Tuning a minibinder against excinuclease ABC subunit B

The target sequence, from excinuclease ABC subunit B of Rhodobacterales: MRTLIALLLLTTPAYAWEFTPLPVCTLTETTDEGTMTVTYDASLPEYAITITLADTTWPDALTFGMAFAGGDALSIGTNRHIISGDGRTLTVRDRGFGNVLNGLEFNTRAYAIADDVTVGFDLEGIAPAMAAFRDCPAVNMT

The starting minibinder, 78 residues long: QPWKGNARVRLRPQGPMNPRIFDALQELVDEINAGLDEDIEDEVTIIIFFDEDSDVPDEVLLRAKKRLIRRRLEVLAQ

Predicted starting complex, target first:
Amino acid sequence: MRTLIALLLLTTPAYAWEFTPLPVCTLTETTDEGTMTVTYDASLPEYAITITLADTTWPDALTFGMAFAGGDALSIGTNRHIISGDGRTLTVRDRGFGNVLNGLEFNTRAYAIADDVTVGFDLEGIAPAMAAFRDCPAVNMT
Amino acid sequence: QPWKGNARVRLRPQGPMNPRIFDALQELVDEINAGLDEDIEDEVTIIIFFDEDSDVPDEVLLRAKKRLIRRRLEVLAQ
């Protein structure tokens, strides 16, 4: 028996997109490279996306962008990002996130990009969590 | 199958934008598209957000936006 079988048995658990309704509507996935979290806070109201790098920091970039591929390809750019959390967390807030949500729902990969730093996320399995996230603002209107 | 690049780029502004900045970004996109093979059928939309409350000079911001567009296309091509 080859040692390659033992290495396959030591692989990390599969990552999964998760939805949490409280305290705010939250869609998130954590990988070895980082965490992406999309929130909607109905009390504001406001959407946010945060991308926290596991092992490095975001540069002080003038622009931030997302690229979505493997379906209805789309790229989004902004100057409204804020870097926090000792440089590891990048946040964008807006009242509307239709393009971000469509990018996540209708593609197979997402990338967050600032200057030379890129982090990627596999969008496999996002559909149930995305459906719950999109429905959550109506359920949590009180 | 992963997207392999070589797609026609379509630039779409979201919100009001300085027309000189938009025209310069459109020139970049036109240059990129002119380098594509004639039989390319795929398209990628690049959405450019409104630049409210920027303290950065327009020329510096324009260079940063061009660099980000090129970087995003490189990432999509891999």

The site centres on a target strand running from L74 to T78, which pairs backbone to backbone with the binder's second strand. The binder's second helix lies alongside, reaching from target L62 across to Y111, I113 and T118. Target loops add polar groups at N79, R80 and D115.

All structures and binding effects described here are computed, not measured. Each candidate is compared with the parent sequence, meaning the best design so far, and mutations are always in the binder.

1. What does F50Q do to a loop position where phenylalanine has no steady contact with the target? It is predicted to be advantageous and enters the parent sequence. Glutamine finds no lasting partner either, so the contacts do not explain the gain.

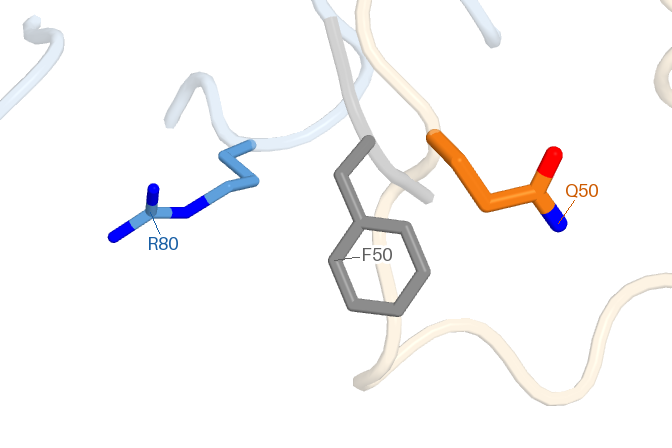
F50Q near target R80, with the old side chain in gray, the new one in orange and target residues in blue. Each close-up shows one of several predicted models, with close polar atoms joined by dashes; only those that persist from model to model count as bonds in the text.

2. How does R12E fare, replacing a first-strand arginine that hydrogen-bonds to target N99? The prediction is essentially level, and the parent sequence stays. Glutamate makes no steady contact, while binder L68 picks up target I113. The hydrogen bond may be worth little, or the new packing may offset its loss.

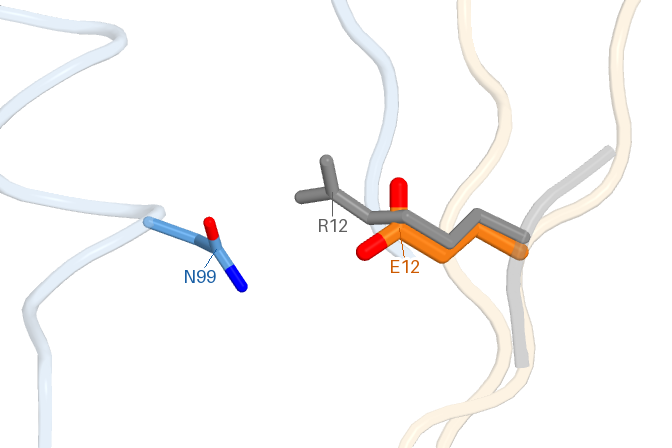
R12E beside target N99.

3. What happens with R72I+V75I in the second helix? Binder R72 hydrogen-bonds to target S75 and the I76 backbone and rests against S75 and I113, while binder V75 meets target Y111, I113 and T118. The pair is predicted to be severely damaging and is dropped. This candidate cannot be placed reliably on the target, and the result does not separate the two mutations.

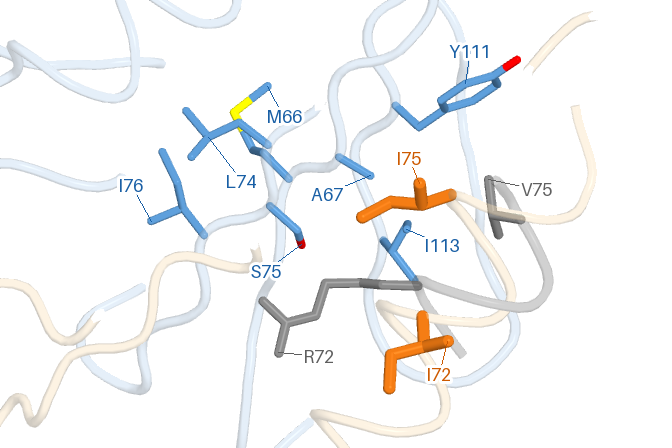
R72I+V75I laid onto the parent's pose, near target S75, I76, Y111 and I113.

4. What about P2E+F49I? Binder P2 is a loop residue without a steady partner, and F49, on the second strand, touches target I76. The candidate comes out ahead in the prediction, and both mutations carry forward. I49 touches target I76 and T78 and forms a backbone hydrogen bond with G77. Binder I47 gains target I76 and binder L68 gains target I113, while binder R12 loses its bond to N99. A smaller, branched residue may help the strands pair, though P2E could also contribute.

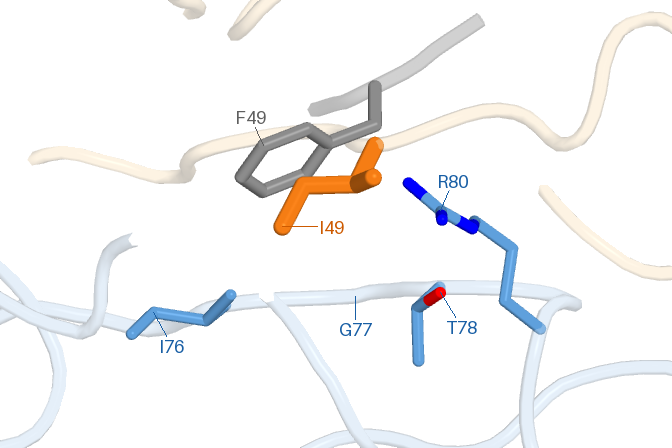
F49I with target I76, G77, T78 and R80.

5. How does the helix respond to R71N, where arginine lies against target I113 and hydrogen-bonds to T118? The mutation is expected to reduce affinity, so R71 stays. Asparagine bonds to the backbone of target D115 instead, and binder V44 loses touch with target L74. The shorter side chain probably cannot reach arginine's partners.

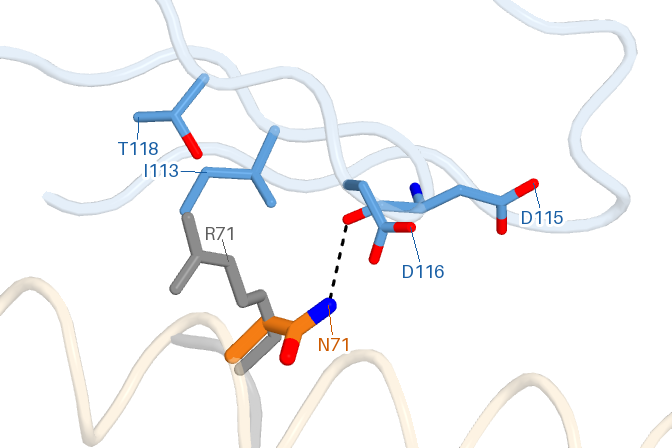
R71N among target I113, D115, D116 and T118.

6. What follows from D51P, at a loop aspartate resting against target N79? The candidate falls behind in the prediction and is set aside. Proline touches both N79 and R80 of the target, so lost contact is not the explanation. Removing a negative charge near R80, or stiffening the loop, may be the cost.

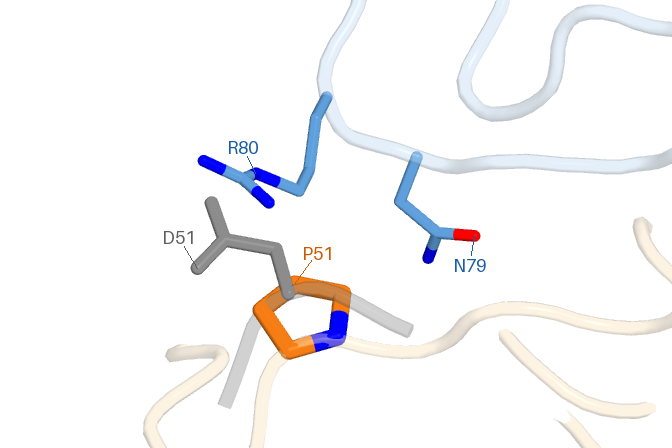
D51P beside target N79 and R80.

7. What does K65F change, given that this helix lysine only grazes target T63 and N79? It is expected to enhance affinity and joins the parent sequence. The ring settles against target T63, T78 and N79, probably covering a surface that the flexible lysine leaves open. Nearby contacts shift too: binder I49 trades packing on target T78 for a backbone hydrogen bond, binder L68 and R72 gain target G77 and G65 respectively, and binder L68 and R71 lose target I113.

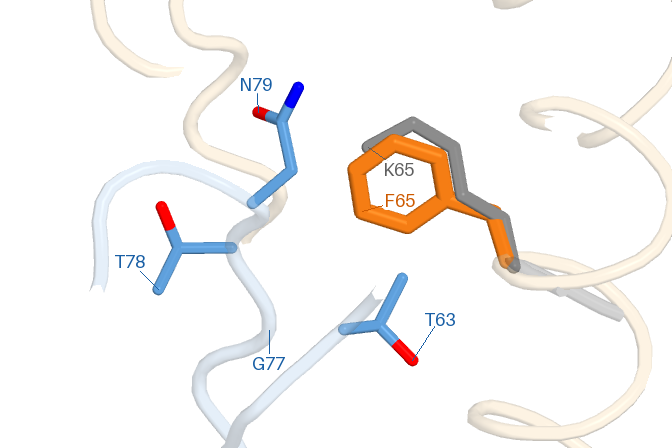
K65F with target T63, G77, T78 and N79.

8. Does Q14G matter, when this loop glutamine hydrogen-bonds to target N99? It is predicted to be tolerated, and the parent sequence is unchanged. Glycine has no steady contact, and binder I47 slips off target I76. The bond to N99 seems to add little, perhaps because water can satisfy the same groups.

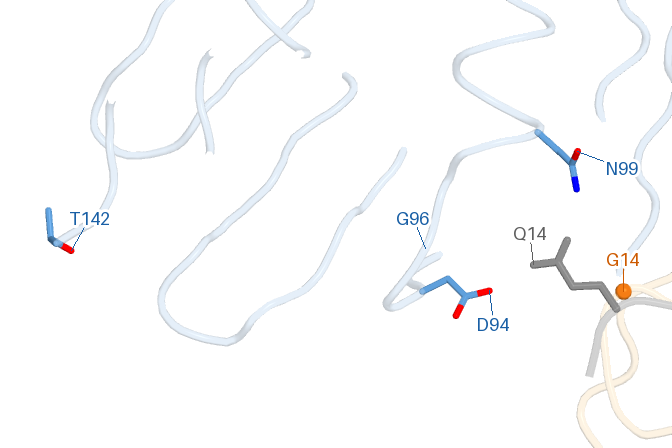
Q14G near target D94, G96, N99 and T142.

9. Where does D51I land? The aspartate now touches target N79 and R80 and has a backbone hydrogen bond to N79. The candidate comes out far behind in the prediction and is discarded. Isoleucine keeps that bond and the R80 contact but no longer packs against N79, while binder I49 gains target R80 and binder A64 bonds to target T63. As with proline, the likely problem is losing a small, charged group beside a polar loop.

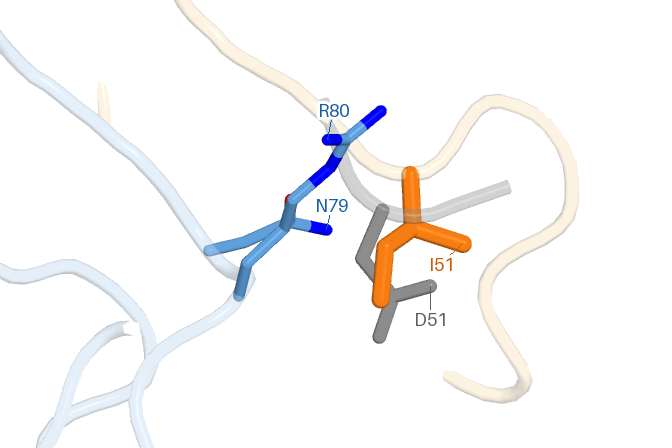
D51I beside target N79 and R80.

10. And I46L+D51L, which changes the same aspartate along with a strand isoleucine lying against target S75? This pair is expected to reduce affinity sharply, and neither mutation is kept. No dependable bound arrangement emerges. The result fits the other nonpolar replacements of D51, but I46L may share the responsibility.

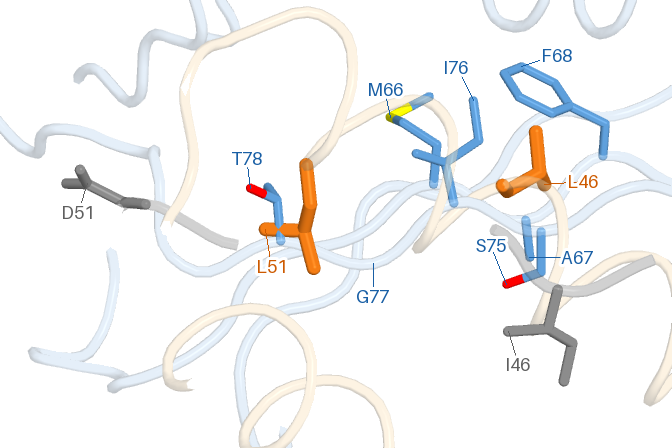
I46L+D51L laid onto the parent's pose, with target M66 to F68 and S75 to T78.

11. What does R72I do alone? In the current parent sequence, the arginine touches target G65, S75, I76 and I113, hydrogen-bonding to S75 and the I76 backbone. The mutation is predicted to be highly advantageous and is adopted. Isoleucine touches only target S75. Binder A64 gains a backbone hydrogen bond to target T63 and binder V75 gains target T118, while binder I47 loses target I76. A compact side chain may seat the helix better and avoid the cost of burying a charge. The contrast with candidate 3 casts suspicion on V75I, although the parent sequence has also changed since then.

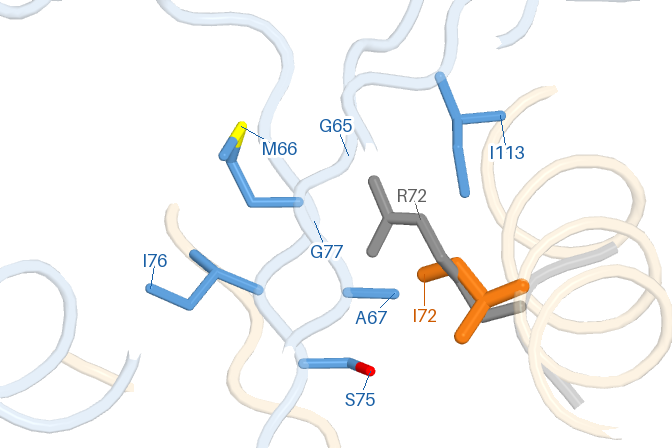
R72I among target G65, A67, S75, I76 and I113.

12. How does F65Y+R67E compare? On the helix, F65 covers target T63, T78 and N79, and R67 forms a salt bridge with target D115. The prediction shows no real change, so neither is taken up. Tyrosine keeps the ring's contacts and adds hydrogen bonding to N79, including its backbone, while glutamate has no steady partner. The effects could each be small, or could cancel.

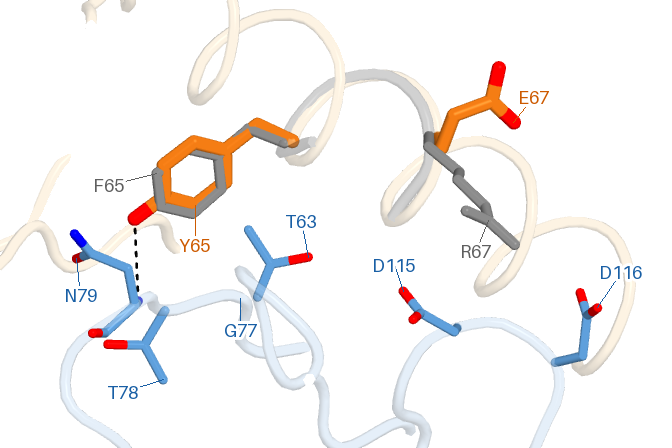
F65Y+R67E with target T63, T78, N79 and D115.

13. What comes of R71K, at the arginine that meets target I113 and hydrogen-bonds to T118? Predicted affinity holds about steady, and R71 remains. Lysine keeps the I113 contact without the hydrogen bond. Set beside R71N, this suggests that length, and possibly positive charge, matters more than bonding to T118.

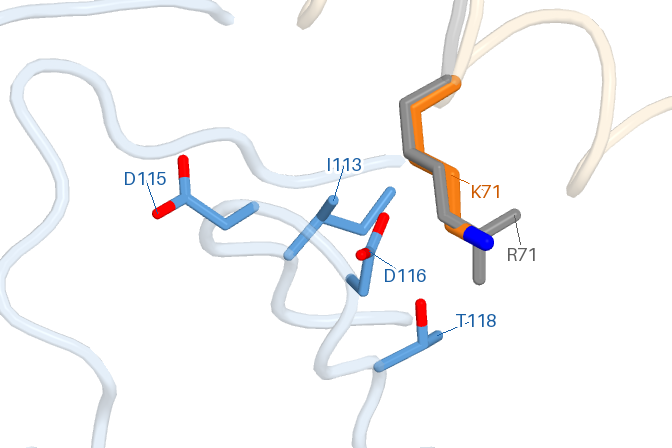
R71K among target I113, D115, D116 and T118.

14. What is the effect of A64L, where the helix alanine touches target L62 and makes a backbone hydrogen bond to T63? It is predicted to be neutral and is not retained. Leucine still meets L62 but loses the bond, binder L68 leaves target T63, and binder I48 gains target G77. The interface seems to absorb the bulk without profiting from it.

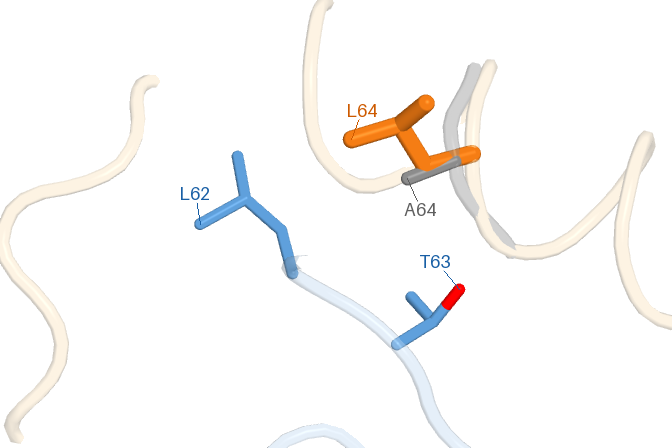
A64L beside target L62 and T63.

15. How does F65Y fare by itself, adding a hydroxyl to the ring over target T63, T78 and N79? It comes out level in the prediction, leaving F65 in place. The packing persists, and the hydrogen bonds to N79 appear again. They may only repay the cost of taking the hydroxyl out of water, with the ring doing the useful work.

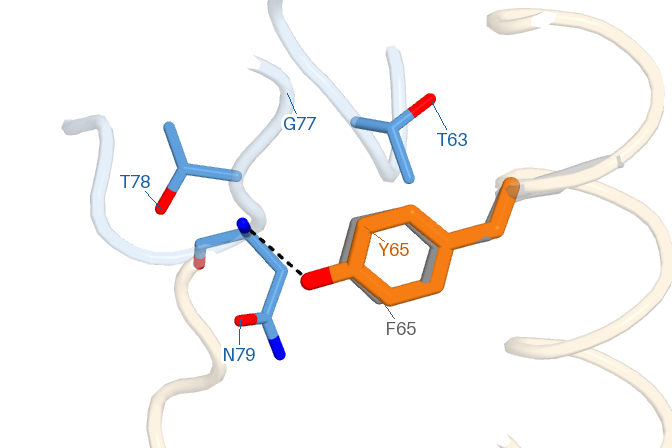
F65Y with target T63, G77, T78 and N79.

16. What about V60W+L61T, early in the second helix, where V60 brushes target L62 and L61 rests on target N79? The pair is predicted to be tolerated but does not displace the parent sequence. Tryptophan still only skims L62, threonine makes little contact with N79, and binder A64 gains packing against target T63. Both positions appear peripheral.

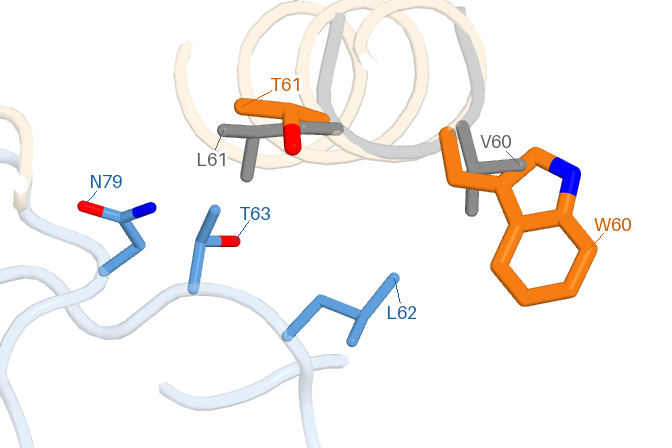
V60W+L61T near target L62, T63 and N79.

17. Does R67S make a difference, replacing the arginine that pairs with target D115? Expected affinity is about the same, and R67 stays. Serine makes no lasting contact. Together with candidate 12, this suggests that the salt bridge contributes little, as is common for charge pairs open to water.

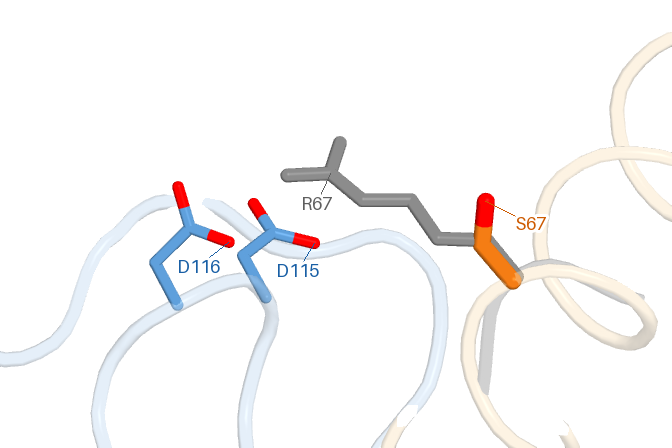
R67S near target D115 and D116.

18. What does I49A do to the strand? Isoleucine touches target I76 and R80, with backbone hydrogen bonds to G77 and T78. The candidate is neither ahead nor behind in the prediction, so I49 is kept. Alanine loses the packing but preserves the bonds, and binder I48 gains target G77. Backbone pairing probably matters more here than side-chain bulk.

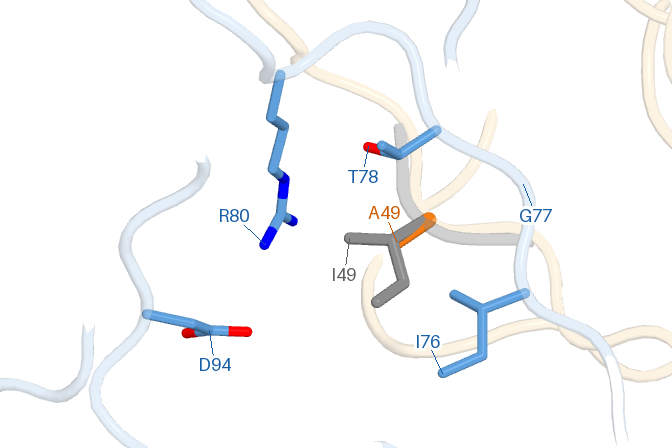
I49A with target I76, G77, T78 and R80.

The best design overall is candidate 11, which carries P2E+F49I+F50Q+K65F+R72I. It comes out far ahead of the start in the prediction, with a confidently modelled interface.

Its sequence: QEWKGNARVRLRPQGPMNPRIFDALQELVDEINAGLDEDIEDEVTIIIIQDEDSDVPDEVLLRAFKRLIRRILEVLAQ

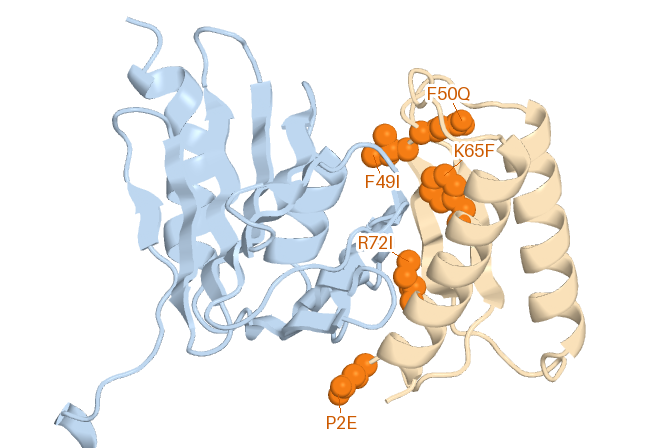
The whole final complex, with the target in pale blue, the binder in pale orange and side chains that differ from the start as orange spheres.

So what does this target want from a binder? The predictions favor a strand whose backbone, at binder T45, I47 and I49, bonds to target S75, G77 and T78. Either isoleucine or alanine serves at position 49. Beside the strand they favor a largely hydrophobic helix face, with an aromatic ring at 65 over target T63, T78 and N79, and isoleucine rather than arginine at 72 against target S75. Binder L68, V75 and L76 complete that face, although none is varied alone.

Among the binder's polar positions, the predictions favor aspartate at 51, next to target N79 and R80, and a long arginine or lysine at 71, against target I113. They argue against nonpolar residues at 51 and a short asparagine at 71, while I46L and V75I deserve caution because each appears only in a pair predicted to be very damaging. Hydrogen bonds to target N99, the salt bridge to target D115 and added bulk at binder positions 60 and 64 appear to do little for predicted affinity.